# Reading a nanobody interface on Mini-ribonuclease 3

H128 is the residue to find first on this site. It is a histidine on a helix, and its side chain offers both a flat aromatic ring and polar nitrogens, so a partner can stack against it, hydrogen-bond to it, or do both. Around it lie the acidic residues E121 and E124 and the greasy I125. Further along the site, P67 and T68 end a helix that also carries E60, K63 and V64, and L69 and T70 begin the loop that follows.

The target is Mini-ribonuclease 3 from Bacillota, an enzyme that helps mature ribosomal RNA. The binder is a nanobody, a single antibody domain that usually makes most of its contacts through three loops, CDR1 to CDR3. Everything said here about structure or binding is a computed prediction; none of it has been measured at the bench. Numbering runs sequentially along each chain as shown.

Target sequence: MENTSVHSLADEISPLTLAFVGDGVYDLLVREYLVRKANRSVGELNKIKVSLVNCKSQAEFAKVLMPTLTEKELAVYKRGRNAAPKCTPKNGSVADYHSATGLEALFGYLQINKDQSRINELFEIIIHTRFGE

Starting binder sequence: QVQLQESGGGLVQSGGSLRLSCAASRNNYEVILMGWYRQAPGNQRELVASISSSGNTNYVDSVKGRFTISRDIAENTVYLQMNSLNPEDTAVYYCKGIFRISGRLRFYWGKGTQVTVSS

Structure prediction before any mutation:
Amino acid sequence: MENTSVHSLADEISPLTLAFVGDGVYDLLVREYLVRKANRSVGELNKIKVSLVNCKSQAEFAKVLMPTLTEKELAVYKRGRNAAPKCTPKNGSVADYHSATGLEALFGYLQINKDQSRINELFEIIIHTRFGE
Amino acid sequence: QVQLQESGGGLVQSGGSLRLSCAASRNNYEVILMGWYRQAPGNQRELVASISSSGNTNYVDSVKGRFTISRDIAENTVYLQMNSLNPEDTAVYYCKGIFRISGRLRFYWGKGTQVTVSS
């Protein structure tokens, strides 16, 4: 017996639009984490944030996360990665930029679906990857 | 508490093979991810291969086609079959596990096992 699947709103949103949302979601997660961790100067906070949100770092995080993704999550990541424009940011490779866009699309997808528990899990893995423990 | 115990390291000639094993202690927990990292002297620890509870795998590019990660769910054990070894594979290999225990993620490392590939 074949089940009829119900499309969520997130399934109808283009991968680049999901990445638009996910960029904000991920940036906020990083900012809140850093502020809760220690009361540092804004200059220090910004340096650490840049190290977590640049394309190279996001590409590395995507590699670590990839095997933990469901089939749907992986498909969203790949659509975002494959949809990224060919323009290369000055501080990274085309491949890194595409991977970062895929990661952002994934966070955007989860955000639109309001799956905060899953967002927090993936972010915890990212933080562990960057800082160990 | 989860304990990770590695075995299977050693000295092997270039072109040879080794099989690493990592056994996780049994608990009522959900395995999210298990895998292998390696660290050569003077370098940072790097991901080699990982496998999820659903069997999804990931490999670093330098080992694709040569290394195979697999697991025995019943024994809570992960294996890394390493073929066509070369001296650049020389490193301490660490098992890593990510588990959900009582609703929280927990991260564990093994003690490491040395792999040395002679030319």
């Amino acid at each position: 017996m074949e089940n009829t699947s119900v499309h969520s709103l997130a399934d109808e949103i283009s991968p680049l639009t999901l990445a638009f949302v996910g960029d904000g979601v991920y940036d906020l997660l990083v900012r809140e984490y850093l502020v809760r961790k220690a009361n540092r100067s804004v200059g220090e906070l910004n340096k650490i944030k840049v190290s977590l949100v640049n394309c190279k770092s996001q590409a590395e995080f995507a590699k670590v996360l990839m095997p933990t993704l469901t089939e749907k999550e992986l498909a969203v990541y790949k659509r975002g990665r494959n949809a990224a424009p060919k323009c290369t940011p000055k501080n990274g490779s085309v491949a890194d930029y595409h991977s970062a866009t895929g990661l952002e699309a994934l966070f955007g997808y989860l955000q639109i679906n309001k799956d905060q528990s899953r967002i927090n899990e993936l972010f915890e893995i990212i933080i562990h990857t960057r800082f160990g423990e | 508490q989860v304990q990770l115990q590695e075995s299977g390291g050693g000295l092997v000639q270039s072109g040879g093979s080794l099989r690493l094993s990592c056994a996780a202690s049994r608990n009522n927990y959900e395995v999210i991810l298990m895998g292998w990292y390696r660290q050569a002297p003077g370098n940072q620890r790097e991901l080699v291969a990982s496998i999820s509870s659903s069997g999804n795998t990931n490999y670093v590019d330098s080992v694709k086609g040569r290394f195979t990660i697999s697991r025995d769910i019943a024994e809570n054990t992960v294996y890394l079959q390493m073929n066509s070894l070369n001296p650049e594979d020389t490193a301490v290999y660490y098992c890593k596990g990510i588990f959900r225990i009582s609703g929280r993620l927990r991260f564990y490392w093994g003690k490491g096992t040395q792999v040395t590939v002679s030319s």

In the starting model, the binder's CDR1 and CDR2 cover P67: L33 and N56 pack there, while S52 and N58 hydrogen-bond to the backbone of P67 and K63. CDR3 covers the other side, with K96 on H128, R100 in a salt bridge with E121, and L105 and F107 against E124 and I125. F107 also reaches H128. This is the first "best design so far", and each variant below is compared with whichever design holds that place.

## 1. I98D

The change is in CDR3, where the binder's I98 makes only slight contact with the target's I125. Once I98D is made, the binder is predicted to grip the target more loosely than the best design so far, which therefore stays as it was. The model places D98 without confidence, so its contacts can't be read. A likely reason is that a charged aspartate is a poor neighbor for greasy I125.

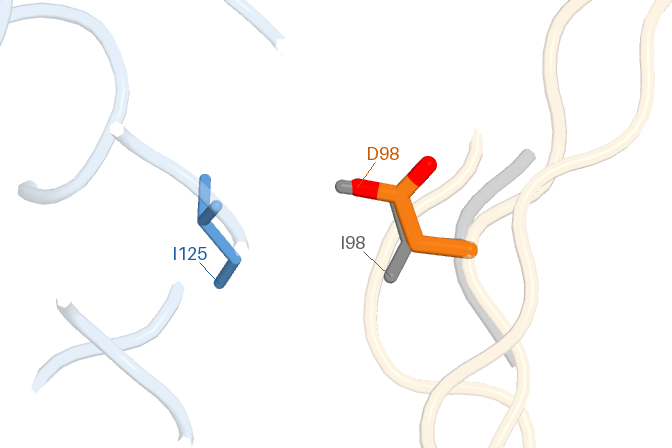
Close-up of I98D, with the old side chain in gray, the new one in orange and the target's I125 in blue. Throughout, dashed lines are the polar contacts of just the one model drawn; the text counts only contacts that most of the models share.

## 2. K96N

K96, also in CDR3, hydrogen-bonds to the target's H128 and packs against it. The binder bearing K96N is predicted to outperform the best design so far, and it takes over that place. N96 keeps both the hydrogen bond and the packing. Around it, the binder's I98 and W109 now also pack on H128, and N58 on K63, though L105 loses its contact with E124. Asparagine is shorter and uncharged, which may let the neighbors settle closer to the histidine.

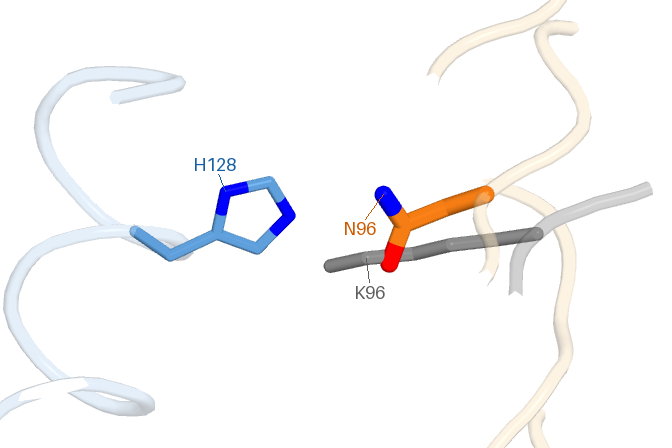
Close-up of K96N beside the target's H128.

## 3. N58T

In CDR2, N58 hydrogen-bonds to the backbone of the target's K63 and packs on K63 and P67. The binder bearing N58T is predicted to stick to the target about as well as the best design so far, so the change is not carried forward. T58 keeps the packing but loses the hydrogen bond. The binder's L47 gains a contact with K63, while I98 loses H128. The small gains and losses may simply cancel.

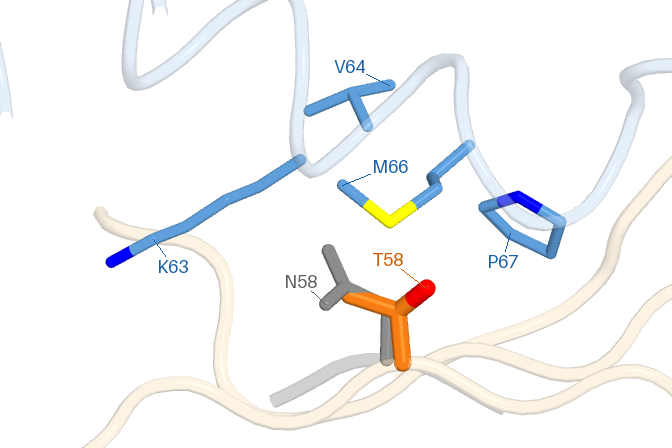
Close-up of N58T, with the target's K63, V64, M66 and P67.

## 4. F107M

F107, in CDR3, lays its aromatic ring against the target's E124, I125 and H128. Once F107M is made, the binder is predicted to grip the target far more loosely than the best design so far, which stays in place. The modelled position of M107 is too uncertain to interpret. Methionine is greasy but has no ring, so the loss of aromatic contact with H128 is a plausible cause.

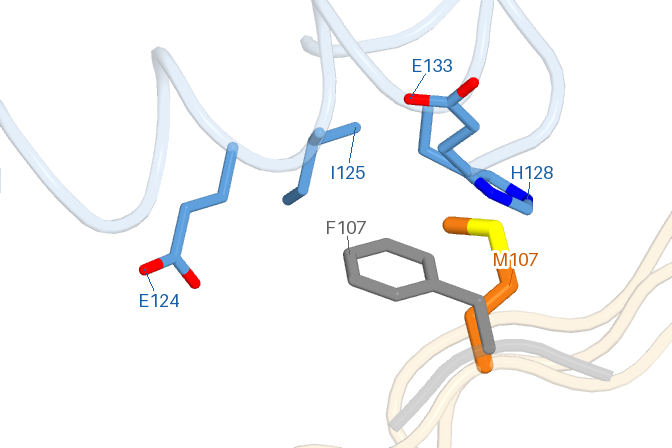
Close-up of F107M, laid onto the earlier design's pose, with the target's E124, I125, H128 and E133.

## 5. F107Y

Here the same F107 keeps an aromatic ring but gains a hydroxyl. The binder bearing F107Y is predicted to underperform the best design so far, and the phenylalanine is retained. Y107 still packs on H128 but no longer on E124 or I125. The added polar group probably suits the greasy part of this contact poorly.

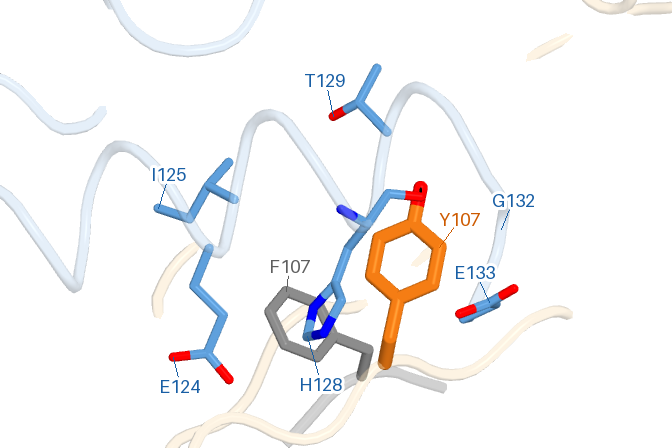
Close-up of F107Y, with the target's E124, I125, H128, T129, G132 and E133.

## 6. N58D

This variant returns to N58, with its hydrogen bond to the K63 backbone and its packing on K63 and P67. The binder bearing N58D is predicted to stick to the target worse than the best design so far, so N58 remains. D58 forms a salt bridge with K63 and packs on it, but leaves P67. A charged side chain must give up water to be buried, and that cost may outweigh the new salt bridge.

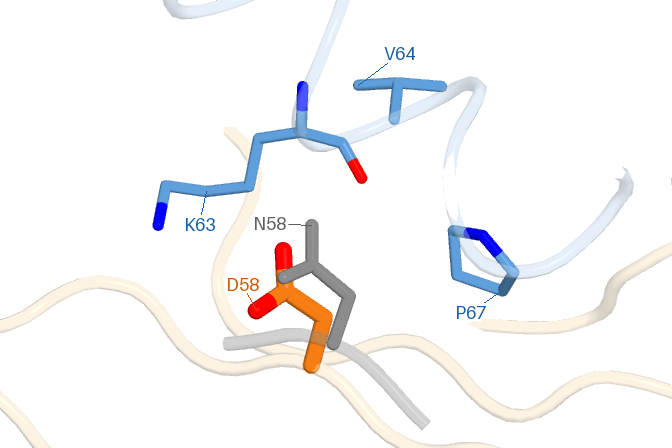
Close-up of N58D, with the target's K63, V64 and P67.

## 7. S52R

S52, in CDR2, is a small residue that packs on the target's P67 and hydrogen-bonds to its backbone. Once S52R is made, the binder is predicted to grip the target much more loosely than the best design so far, and the serine stays. No dependable contacts can be assigned to R52. Arginine is far larger and carries a charge, so it probably cannot fit where serine sat snugly.

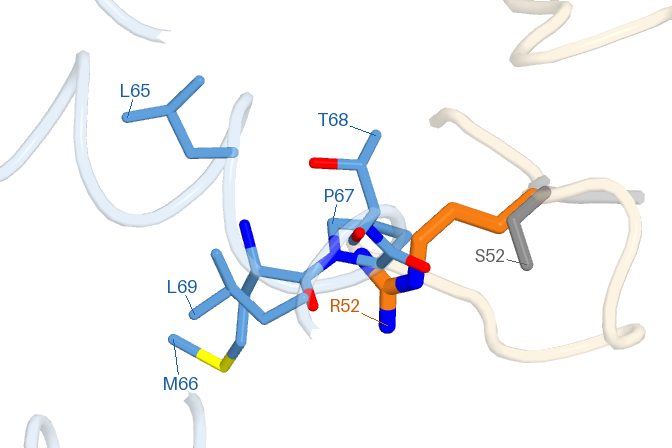
Close-up of S52R, laid onto the earlier design's pose, with the target's L65, M66, P67, T68 and L69.

## 8. L105I

L105, in CDR3, packs on the target's E121 and I125. The binder bearing L105I is predicted to underperform the best design so far, which is unchanged. I105 still packs on E121 but loses I125. The two side chains are equally greasy and equal in size, so the different branching is the likely culprit.

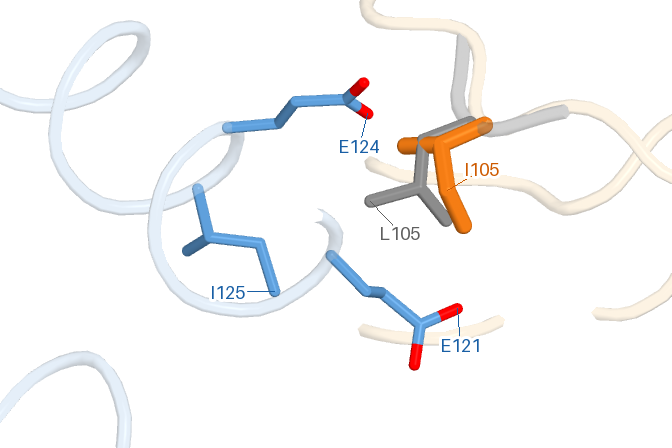
Close-up of L105I, with the target's E121, E124 and I125.

## 9. F107R

F107 is changed again, this time to a long, positively charged side chain, with the acidic E124 among the target residues it packs on. The binder bearing F107R is predicted to stick to the target far worse than the best design so far, so F107 stays. R107 has no reliable modelled position. Any attraction to E124 apparently fails to replace the greasy ring.

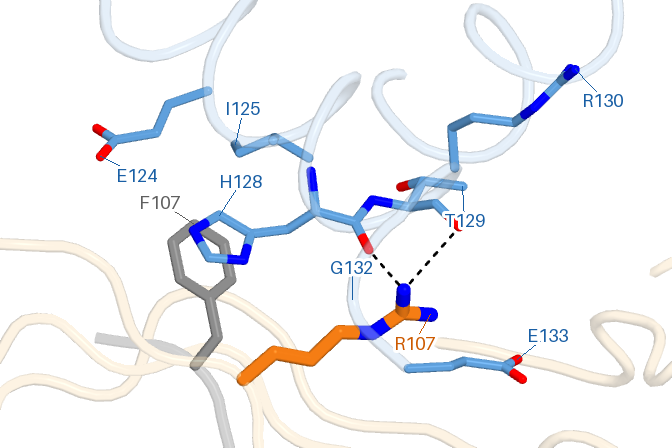
Close-up of F107R, with the target's E124, I125, H128, T129, R130, G132 and E133.

## 10. N58Y and I98D

Two changes come together. N58 holds the K63 backbone and packs on K63 and P67; I98 packs on the target's I125 and H128. Once N58Y and I98D are made, the binder is predicted to grip the target more tightly than the best design so far, and both are carried forward. Y58 hydrogen-bonds to E60 and packs on K63 and V64, while D98 makes only slight contact with I125 and H128. Several contacts elsewhere are lost, including L33 with P67. The larger, aromatic tyrosine may supply the gain, but the pair was not separated on this background.

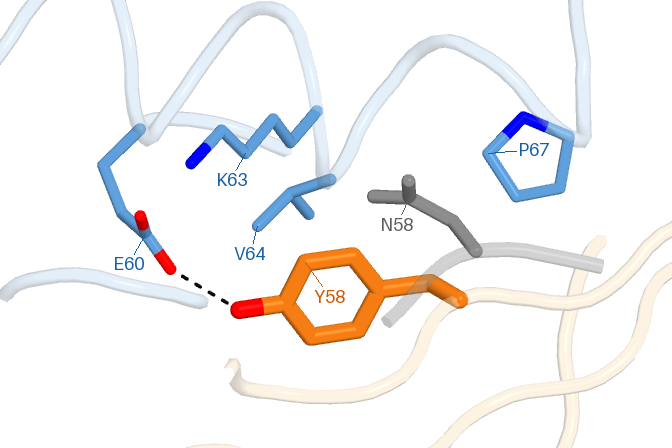
Close-up of N58Y, with the target's E60, K63, V64 and P67.

## 11. L105F and F107L

This pair puts a ring at 105 and removes the one at 107. Before the change, L105 packs on the target's I125, and F107 on E124, H128 and E133. The binder bearing L105F and F107L is predicted to underperform the best design so far by a wide margin, and neither change is kept. Neither new side chain is placed with confidence. Losing the ring beside H128 probably hurts, but the share owed to each change is unknown.

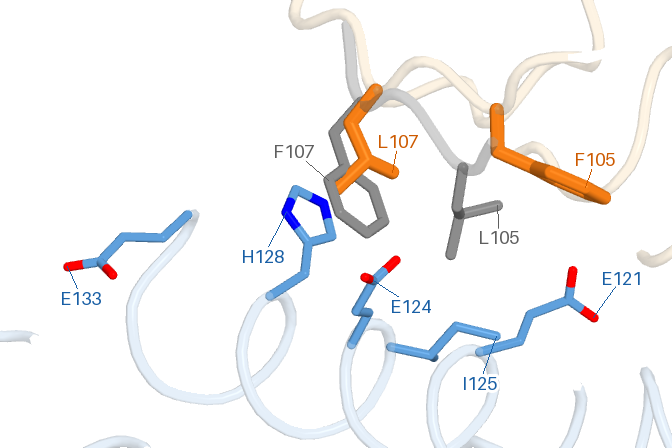
Close-up of L105F and F107L, laid onto the earlier design's pose, with the target's E121, E124, I125, H128 and E133.

## 12. S54F

S54, in CDR2, has no lasting contact with the target. The binder bearing S54F is predicted to stick to the target better than the best design so far, and it becomes the new best. F54 packs on T68 and L69, although F107 gives up its contact with E133. A large greasy ring beside L69 plausibly buries surface that serine left open.

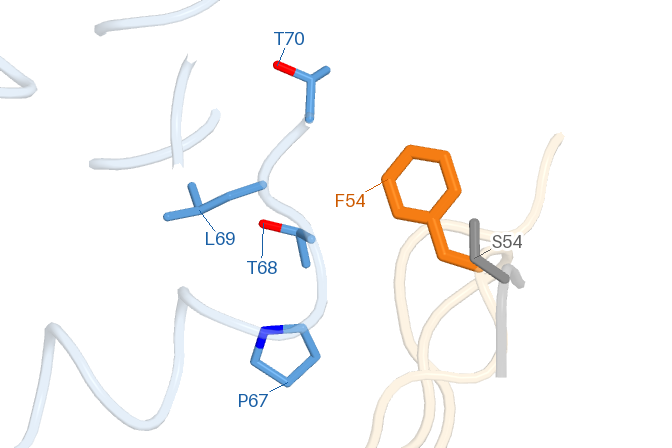
Close-up of S54F, with the target's P67, T68, L69 and T70.

## 13. Y58E

Y58, now part of the best design so far, hydrogen-bonds to the target's E60 and packs on K63 and V64. Once Y58E is made, the binder is predicted to grip the target far more loosely than the best design so far, so the tyrosine stays. E58 cannot be placed reliably. It lacks the ring, and its negative charge would probably be repelled by E60.

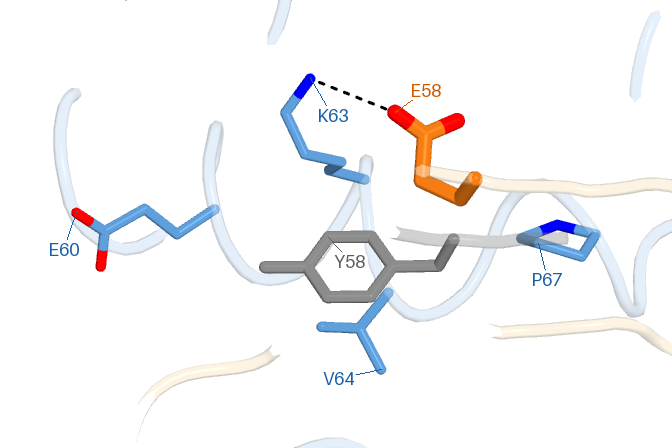
Close-up of Y58E, with the target's E60, K63, V64 and P67.

## 14. F99Y

F99 lies in CDR3 but has no steady contact with the target. The binder bearing F99Y is predicted to perform much like the best design so far, and the change is not adopted. Y99 makes no steady contact either, which fits an added hydroxyl that the target hardly notices.

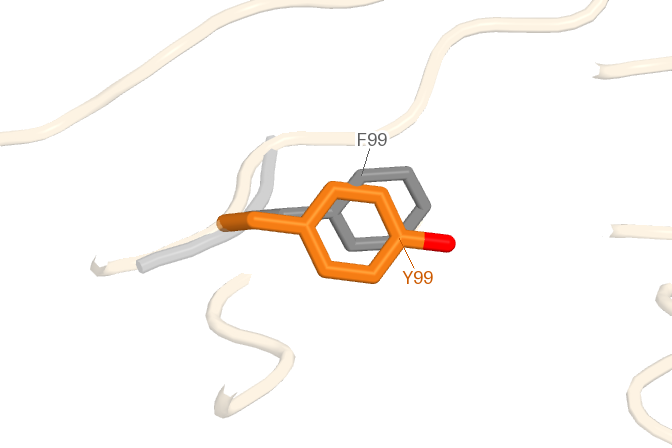
Close-up of F99Y, where no target residue is close enough to be drawn.

## 15. N56M and R100N

N56, in CDR2, packs on the target's P67. R100, in CDR3, forms a salt bridge with E121, though it also sits near the like-charged R118. The binder bearing N56M and R100N is predicted to stick to the target far worse than the best design so far, which remains unchanged. Neither new residue has a trustworthy position. Asparagine cannot form the salt bridge to E121, a likely part of the loss, but the effect of N56M cannot be separated from it.

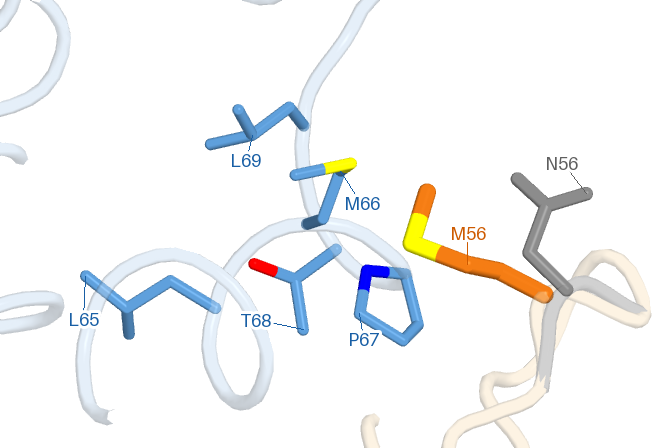
Close-up of N56M, laid onto the earlier design's pose, with the target's L65, M66, P67, T68 and L69.

## 16. R104D and F107L

R104, in CDR3, has no steady contact with the target, while F107 packs on E124 and H128. Once R104D and F107L are made, the binder is predicted to grip the target far more loosely than the best design so far, and both original residues stay. Neither replacement is placed dependably. Loss of the aromatic ring at 107 is again a plausible contributor, with the part played by R104D unresolved.

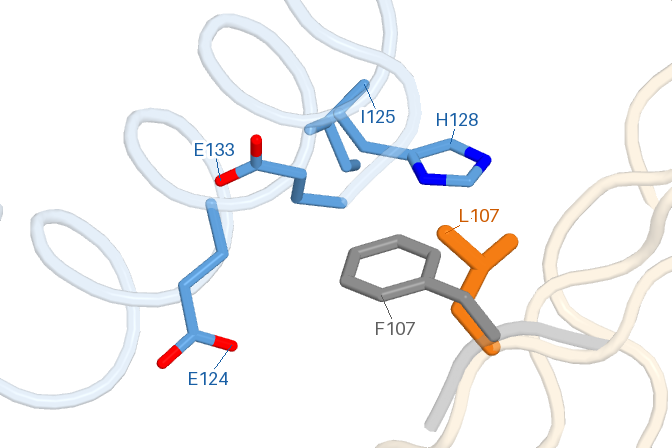
Close-up of F107L, laid onto the earlier design's pose, with the target's E124, I125, H128 and E133.

## The best design overall

The best design overall is the one that carries K96N, N58Y, I98D and S54F. It is predicted to bind far better than the starting design, and its modelled interface is confident.

Final binder sequence: QVQLQESGGGLVQSGGSLRLSCAASRNNYEVILMGWYRQAPGNQRELVASISSFGNTYYVDSVKGRFTISRDIAENTVYLQMNSLNPEDTAVYYCNGDFRISGRLRFYWGKGTQVTVSS

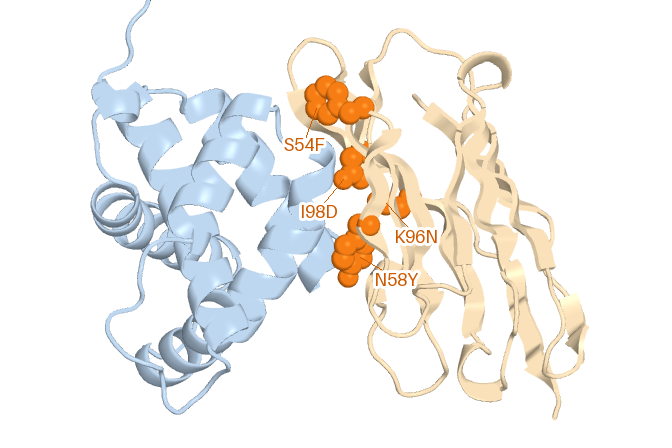
The whole final complex, with the target in pale blue, the binder in pale orange and the side chains that differ from the start as orange spheres.

## What this target wants from a binder

Around H128, the predictions favor a phenylalanine at binder position 107: every replacement tried there did worse, whether alone or in a pair. They also favor a short, neutral asparagine at 96, which hydrogen-bonds to H128, and a leucine at 105 to pack on I125. R100 pairs with E121 and looks worth keeping, though it was tested only alongside N56M.

Around P67, the predictions favor a small serine at 52, with arginine the one alternative tried. An aromatic ring at 54 can cover T68 and L69. At 58, tyrosine reaches E60, K63 and V64; threonine matched the original asparagine, while both acidic residues did worse.

What to avoid, then, is acid at 58, bulk with charge at 52, and any loss of the greasy ring at 107. Position 98 remains open: I98D did worse alone, yet it belongs to the best design, where N58Y accompanied it.